# Interface mutations in a minibinder against a Nautilia transporter

The target was a transporter from Nautilia, or possibly one domain of it.

Target sequence: MNKLIGEITDIQSLERLNLIKCKVGSQTVNVLMLEMNIDMKPGKKAELLIKPTAVSISGERCSFENSLRGQISEINKGEILSSITVDVEGFEIECIMLSEYDNFEKNVFVMFKANDVAIGKVFE

Starting binder sequence: SLKRLTIPELRILIEDAKFAIYVLKLERAEVPDGDKEEKKYYDDQIEDVKSKLKEIEEEFKKRLKEEANQ

This is the structural model for those sequences.
């Protein structure tokens, strides 16, 4: 499970549907989630959780709701699957992908959907 | 209330509620055995999300049935 720490900057709600924006360093993470019985407010820090299997990488930005600039720090190549680790704002993000996708420059975008992000803990 | 949400929005909430339960269970599993208060916090959150999921699933089924009867 990938973990990032972000600061909640905005919460937009329609009934039980929440769009939460979190600042991670200089970048923004969008979270689309069910309203929970947790006291979330702008200014609080939160744990952001993303499955390694839900992360894609690209040399260019696409229309993903989350597209974070980072640098590849490690590649563990298997026969079918590879694990690619990207440094994003001092956090290590693992992407699990097919091994045939192995031609990346060091600078990449880490991409995932807003509904693939969970909020774990919320801190003061 | 779920009345203002569309069918795609209800589908997203169902998927997110299931993911939230999974995450809450993982975090609960990391709680030290002696910390009963923190375990109860996660148990209460899981129960709350399960209750909300049930309500959302009922509304989703109702709207799919209404759409099929157009």
């Amino acid at each position: 499970m990938n973990k990032l720490i972000g600061e909640i900057t905005d919460i937009q709600s329609l009934e039980r549907l929440n769009l939460i924006k979190c600042k991670v360093g200089s970048q923004t993470v969008n979270v689309l989630m069910l309203e929970m019985n947790i006291d979330m407010k702008p200014g609080k820090k939160a744990e952001l959780l993303i499955k390694p299997t839900a992360v894609s990488i690209s040399g260019e930005r696409c229309s993903f709701e989350n597209s974070l600039r980072g640098q590849i720090s490690e590649i563990n190549k298997g026969e079918i699957l590879s694990s690619i680790t990207v440094d994003v704002e001092g956090f290590e993000i693992e992407c699990i992908m097919l091994s045939e996708y192995d031609n990346f420059e060091k600078n990449v975008f880490v991409m995932f959907k807003a509904n693939d992000v969970a909020i774990g803990k919320v801190f003061e | 209330s779920l009345k203002r949400l569309t069918i795609p929005e209800l589908r997203i909430l169902i998927e997110d509620a299931k993911f939230a339960i999974y995450v809450l269970k993982l975090e609960r599993a990391e709680v030290p055995d002696g910390d009963k208060e923190e375990k109860k916090y996660y148990d209460d959150q899981i129960e709350d999300v399960k209750s909300k999921l049930k309500e959302i699933e009922e509304e989703f089924k109702k709207r799919l049935k209404e759409e099929a009867n157009q």

All structures and outcomes described here were predicted computationally, and none was verified by experiment.

## The N-terminal loop and the two helices

The first step, p.Leu5Ala + p.Glu30Tyr, replaced a binder loop leucine that lay against target Leu14 and Leu17 and a helix 1 glutamate that grazed target Lys3. The result was a large predicted loss. The mutant could not be placed reliably on the target, so its contacts were unknown. Loss of the leucine's nonpolar surface was a plausible cause, although the mutations were not separated.

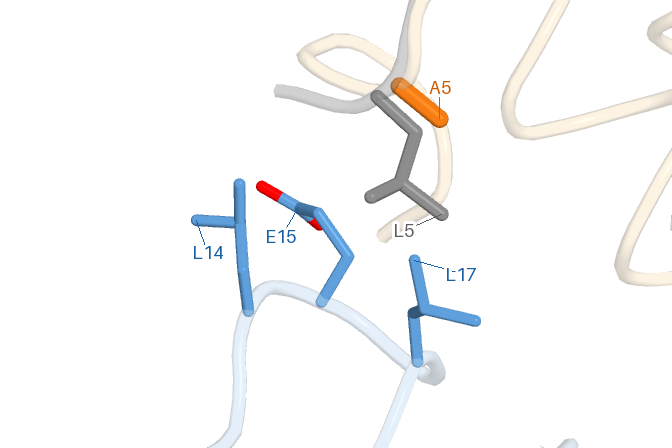
Binder p.Leu5Ala beside target Leu14, Glu15 and Leu17, with the old side chain gray, the new one orange and target residues blue. Here and below, any dashes link polar atoms that lie close in one sampled model; a bond that most other predictions lack is treated as absent in the text.

Binder Tyr22, in helix 1, only brushed target Met1. With p.Tyr22Glu, predicted binding was essentially unchanged. Glu22 formed a salt bridge with target Lys51, but the cost of drawing both charges out of water may have cancelled its benefit.

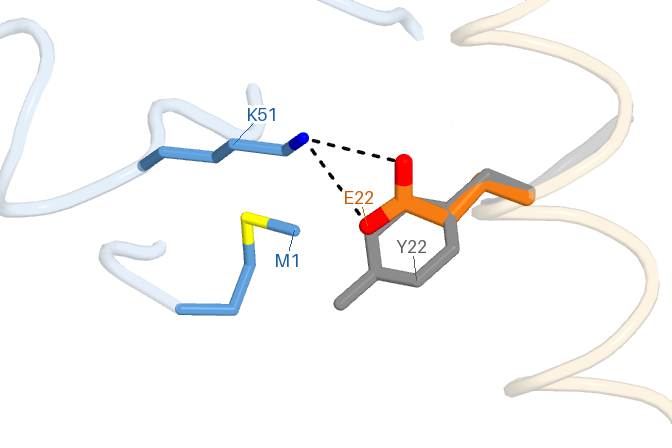
Binder p.Tyr22Glu with target Met1 and Lys51.

In helix 2, p.Val49Ala shortened a side chain in marginal contact with target Leu34 and Met36. This made a poorer predicted binder, and the starting sequence remained the working design. No dependable bound arrangement emerged to explain the loss, though the valine may have supported the packing of the helices.

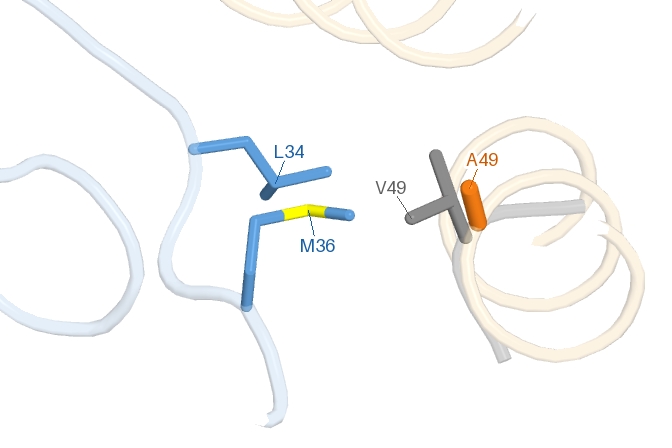
Binder p.Val49Ala with target Leu34 and Met36.

The next step, p.Glu9Asp, altered a helix 1 residue that rested against target Leu17. Predicted binding improved, and the mutation entered the working design. Asp9 touched the same leucine, so the contacts did not explain the gain; a shorter acidic side chain may have been easier to accommodate there.

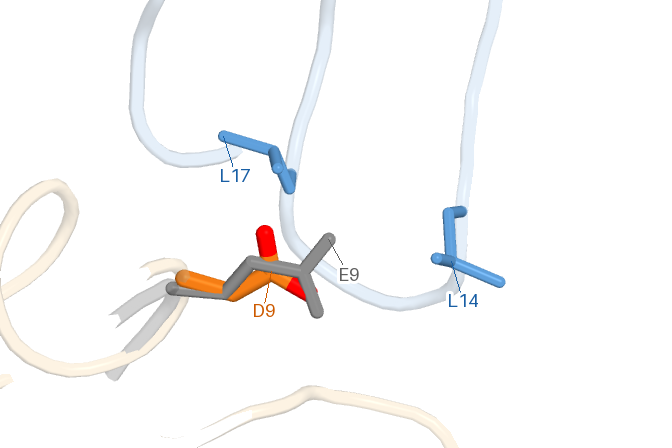
Binder p.Glu9Asp with target Leu14 and Leu17.

Further along helix 1, p.Glu27Tyr replaced a carboxylate that sat close to the like charge of target Glu47. It brought a predicted gain and was carried forward. Tyr27 hydrogen-bonded to that glutamate and lay against target Leu49, Gly120 and Lys121. Relief of charge repulsion probably helped, perhaps supplemented by the new packing.

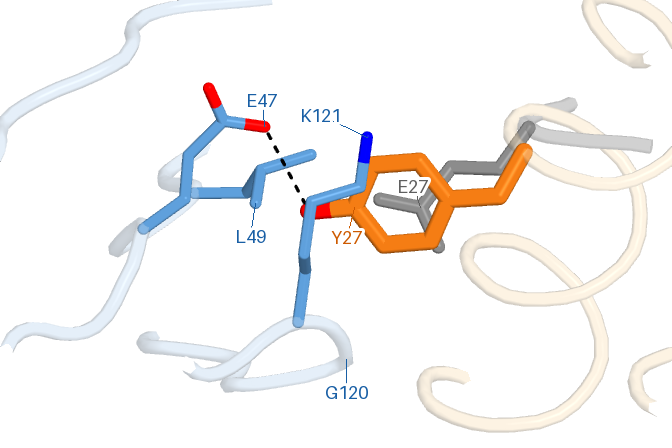
Binder p.Glu27Tyr with target Glu47, Leu49, Gly120 and Lys121.

## Contacts around target Glu15 and the Leu32 to Asn37 segment

Binder Asp48, in helix 2, formed a hydrogen bond with target Asn37. The mutation p.Asp48Phe reduced predicted binding and was not retained. Phe48 contacted target Met36 and Asn37 without that bond, while binder Lys52 shifted toward target Arg16, losing its contact with target Leu34 and its bond to the Glu35 backbone. The bulky ring apparently disturbed more than it contributed.

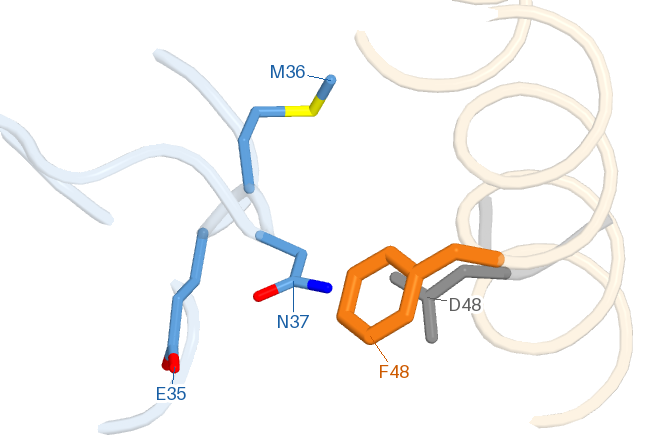
Binder p.Asp48Phe with target Glu35, Met36 and Asn37.

The step p.Leu2Gly + p.Asp16Val changed a loop residue whose backbone bonded to target Glu15, and a helix 1 residue that touched target Met33 and hydrogen-bonded to the Leu34 backbone. Predicted binding stayed about level, leaving the working design as it was. Val16 lacked the hydrogen bond but nestled among target Leu32, Met33, Leu34 and Asn115, and binder Glu59 gained a salt bridge with target Arg16. Gly2 made no lasting contact, and binder Lys3 and Arg4 lost their backbone bonds to target Glu15. Better packing may have offset a looser loop.

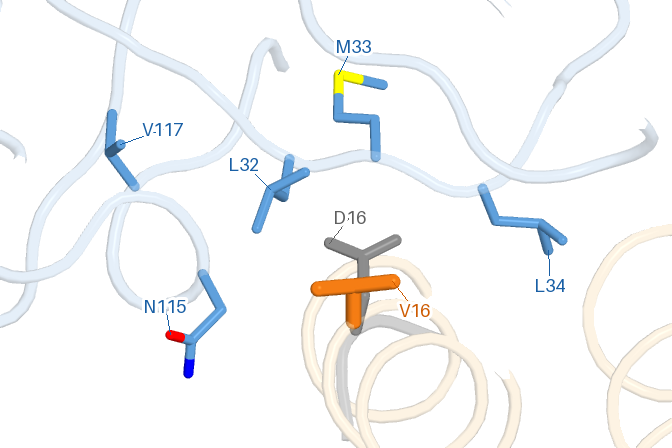
Binder p.Asp16Val with target Leu32, Met33, Leu34, Asn115 and Val117.

In the loop, p.Arg4Ala truncated a residue that touched target Leu14 and Glu15 and bonded to the latter through its backbone. There was no appreciable predicted gain or loss, and the arginine stayed. Ala4 preserved all these contacts, suggesting that the long, charged side chain added little.

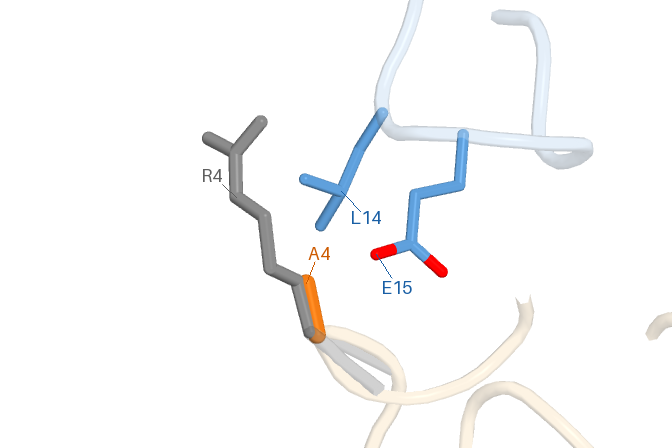
Binder p.Arg4Ala with target Leu14 and Glu15.

Adjacent helix 1 residues changed in p.Glu15Lys + p.Asp16Thr. The binder's Glu15 had no persistent partner, whereas Asp16 touched target Met33 and bonded to the Leu34 backbone. The double mutant was a better predicted binder and became the working design. Lys15 formed a salt bridge with target Asp116 and both touched and hydrogen-bonded to target Asn115. Thr16 kept the aspartate's contacts and also reached that asparagine. Exchanging two acids for a cation and a hydroxyl donor plausibly suited the nearby target carboxylate, but neither mutation could be credited alone.

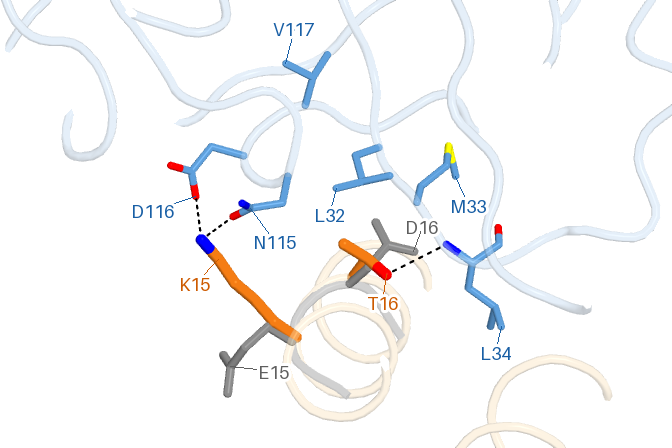
Binder p.Glu15Lys + p.Asp16Thr with target Leu32, Met33, Leu34, Asn115, Asp116 and Val117.

## The surface of helix 2 and the far half of helix 1

The step p.Glu47Ala + p.Glu58Val removed two charges from binder helix 2, neither in sustained contact with the target. Predicted binding was much the same, and the pair was not adopted. The new side chains also stayed clear of the target, which probably explained their lack of effect.

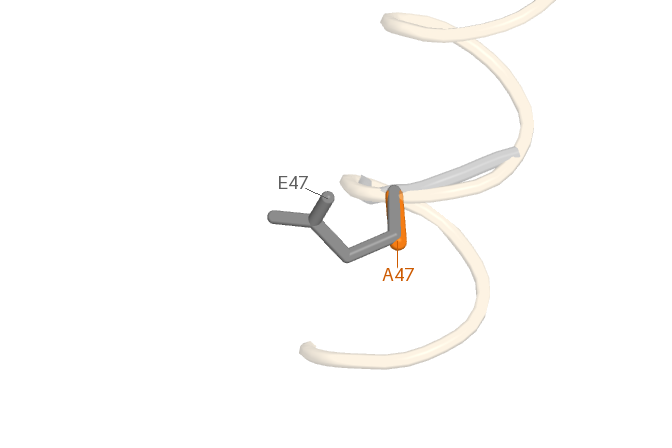
Binder p.Glu47Ala, with no target residue near enough to be drawn.

Binder Tyr27 hydrogen-bonded to target Glu47 and touched Leu49, Gly120 and Lys121, while binder Glu30 now formed a salt bridge with target Lys3. Changing both, in p.Tyr27Phe + p.Glu30Leu, produced a predicted loss. Phe27 retained only the target Leu49 and Gly120 contacts, and Leu30 found no regular partner. Removal of either polar interaction, or both, could have been responsible.

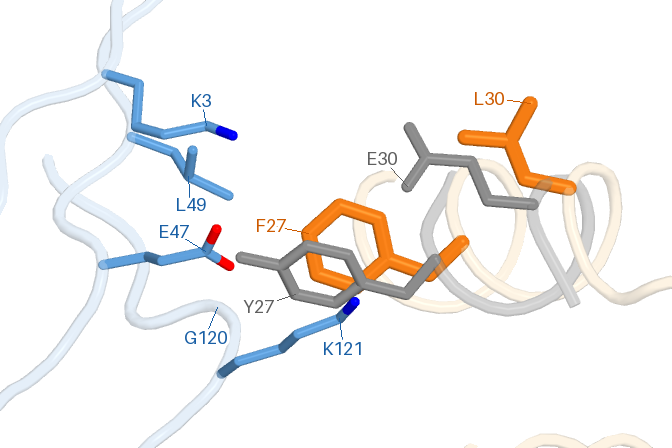
Binder p.Tyr27Phe + p.Glu30Leu with target Lys3, Glu47, Leu49, Gly120 and Lys121.

With p.Leu24Phe, a helix 1 residue lying against target Met36 became aromatic. Predicted binding hardly moved, and the leucine was kept. Phe24 additionally reached target Ile38 and Gly120, so the site seemed to have room for a ring without rewarding it.

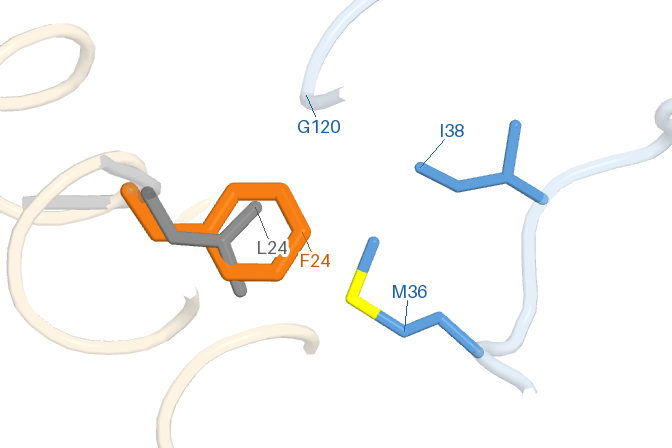
Binder p.Leu24Phe with target Met36, Ile38 and Gly120.

## The loop and the binding face of helix 1

The step p.Lys3Glu + p.Phe19Val altered a loop residue bonded through its backbone to target Glu15, and a helix 1 ring surrounded by target Met1, Lys51, Asp116, Val117 and Ala118. Predicted binding was reduced. Glu3 kept the backbone bond, but Val19 only just reached target Ala118. Valine was probably too small to fill the site, although this step alone could not apportion the loss.

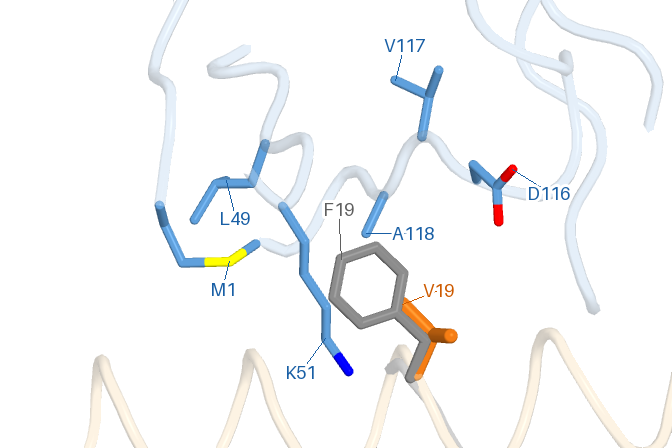
Binder p.Phe19Val with target Met1, Leu49, Lys51, Asp116, Val117 and Ala118.

The same loop lysine, with its backbone bond to target Glu15, was replaced in p.Lys3Asn. The mutant was a comparable predicted binder and was not carried forward. Asn3 made the same bond, as expected of a main-chain interaction.

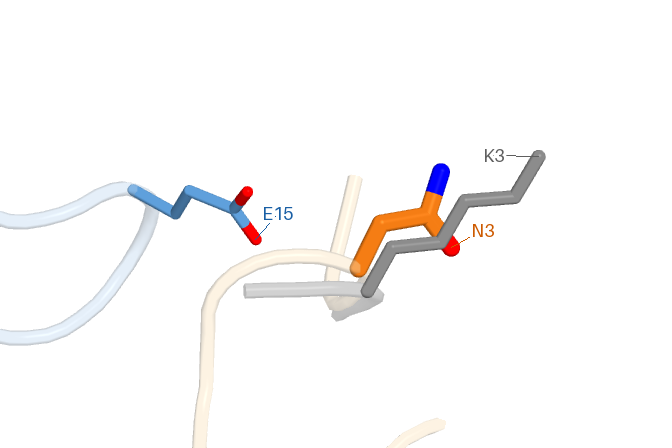
Binder p.Lys3Asn with target Glu15.

Binder Leu13, in helix 1, sat against target Leu17 and Leu34. After p.Leu13Gln, predicted binding was sharply reduced. Gln13 retained only the Leu17 contact, and binder Leu2 and Lys3 lost their backbone bonds to target Glu15, although Ser1 gained one. A polar amide probably suited this leucine patch poorly, with effects that spread into the loop.

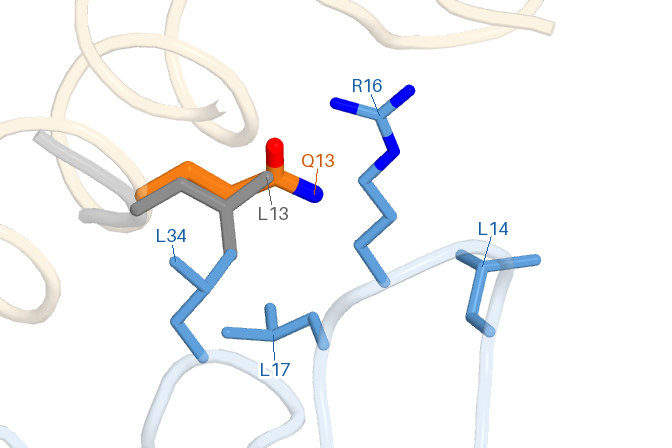
Binder p.Leu13Gln with target Leu14, Arg16, Leu17 and Leu34.

Next, p.Ile12Lys placed a charge where the binder touched target Leu32 and Asn115. A predicted loss followed. Lys12 kept both contacts and added a hydrogen bond to target Asn115 and a salt bridge with target Glu65, but binder Lys15 lost its hold on that asparagine. The lysines may have competed for one partner, and a charge beside target Leu32 may have been costly.

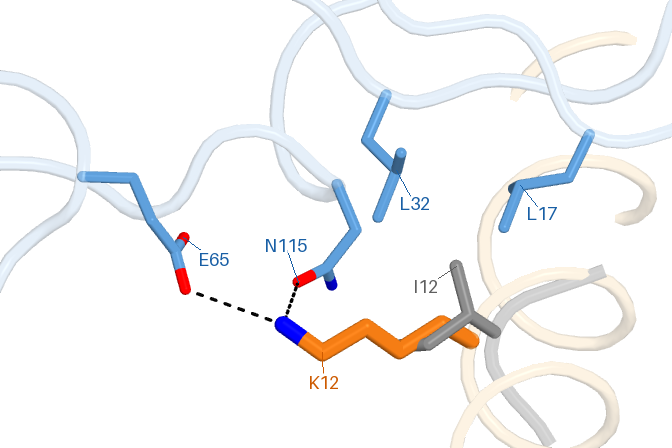
Binder p.Ile12Lys with target Leu17, Leu32, Glu65 and Asn115.

The mutation p.Lys3Glu was then made alone, at the position whose backbone bonded to target Glu15. It left predicted binding effectively unchanged, and the lysine remained. Glu3 again preserved the bond, and this tolerance pointed to p.Phe19Val as the source of the earlier paired loss.

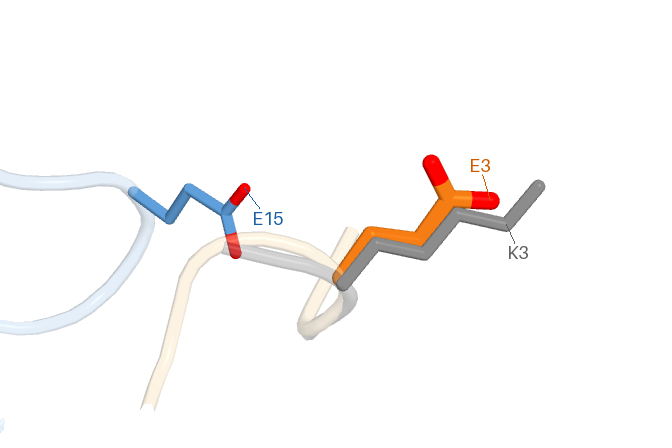
Binder p.Lys3Glu with target Glu15.

In p.Ser1Pro + p.Tyr27Gln, the binder gave up a serine hydrogen-bonded to target Glu15 and the tyrosine that engaged target Glu47, Leu49, Gly120 and Lys121. Predicted binding was similar, and neither mutation was kept. Pro1 rested against target Glu15 and Arg16, whereas Gln27 merely skimmed target Glu47, Gly120 and Lys121. Avoiding a negative charge at position 27 may thus have mattered more than the ring, unless the proline compensated.

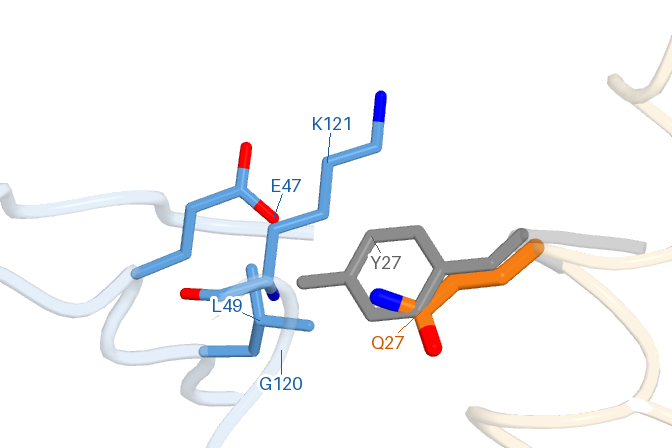
Binder p.Tyr27Gln with target Glu47, Leu49, Gly120 and Lys121.

The step p.Ser1Thr + p.Val23Asn changed the same serine, bonded to target Glu15, and a helix 1 valine lying against target Leu49. This was a much poorer predicted binder. Both new residues kept those contacts, while binder Ile12 lost touch with target Leu32. The contacts explained little; burial of the polar Asn23 beside a leucine was the likelier cause, but it was not tested alone.

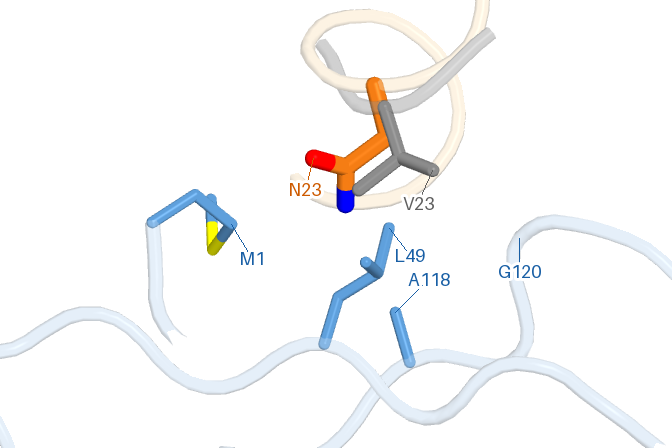
Binder p.Val23Asn with target Met1, Leu49, Ala118 and Gly120.

## The interface as a whole

The best design carried p.Glu9Asp + p.Glu15Lys + p.Asp16Thr + p.Glu27Tyr. It was a far better predicted binder than the starting design, and its interface was modelled with confidence.

Final binder sequence: SLKRLTIPDLRILIKTAKFAIYVLKLYRAEVPDGDKEEKKYYDDQIEDVKSKLKEIEEEFKKRLKEEANQ

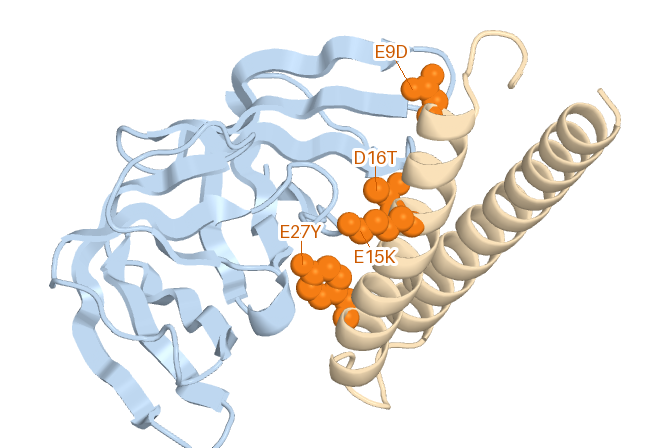
The final complex, with the target pale blue, the binder pale orange and side chains that differ from the start as orange spheres.

The predictions favored a nonpolar face on binder helix 1: Ile12 against target Leu32, Leu13 against target Leu17 and Leu34, a large ring at position 19 beside target Val117 and Ala118, and probably Val23 against target Leu49. Around this face they favored aspartate over glutamate at position 9, Lys15 together with Thr16 near target Asn115 and Asp116, and an uncharged residue capable of hydrogen bonding, such as tyrosine, at position 27. Binder Asp48 and Val49 appeared worth preserving, as did Leu5 and Glu30 on the weaker evidence of paired mutations. The loop held target Glu15 largely through its backbone and tolerated other side chains at positions 3 and 4.

The predictions disfavored polar or charged residues within the nonpolar face, smaller side chains at binder positions 19 and 49, a bulky ring at position 48, and an acid facing target Glu47. Additional contacts did not reliably improve predicted binding, particularly when they displaced existing ones.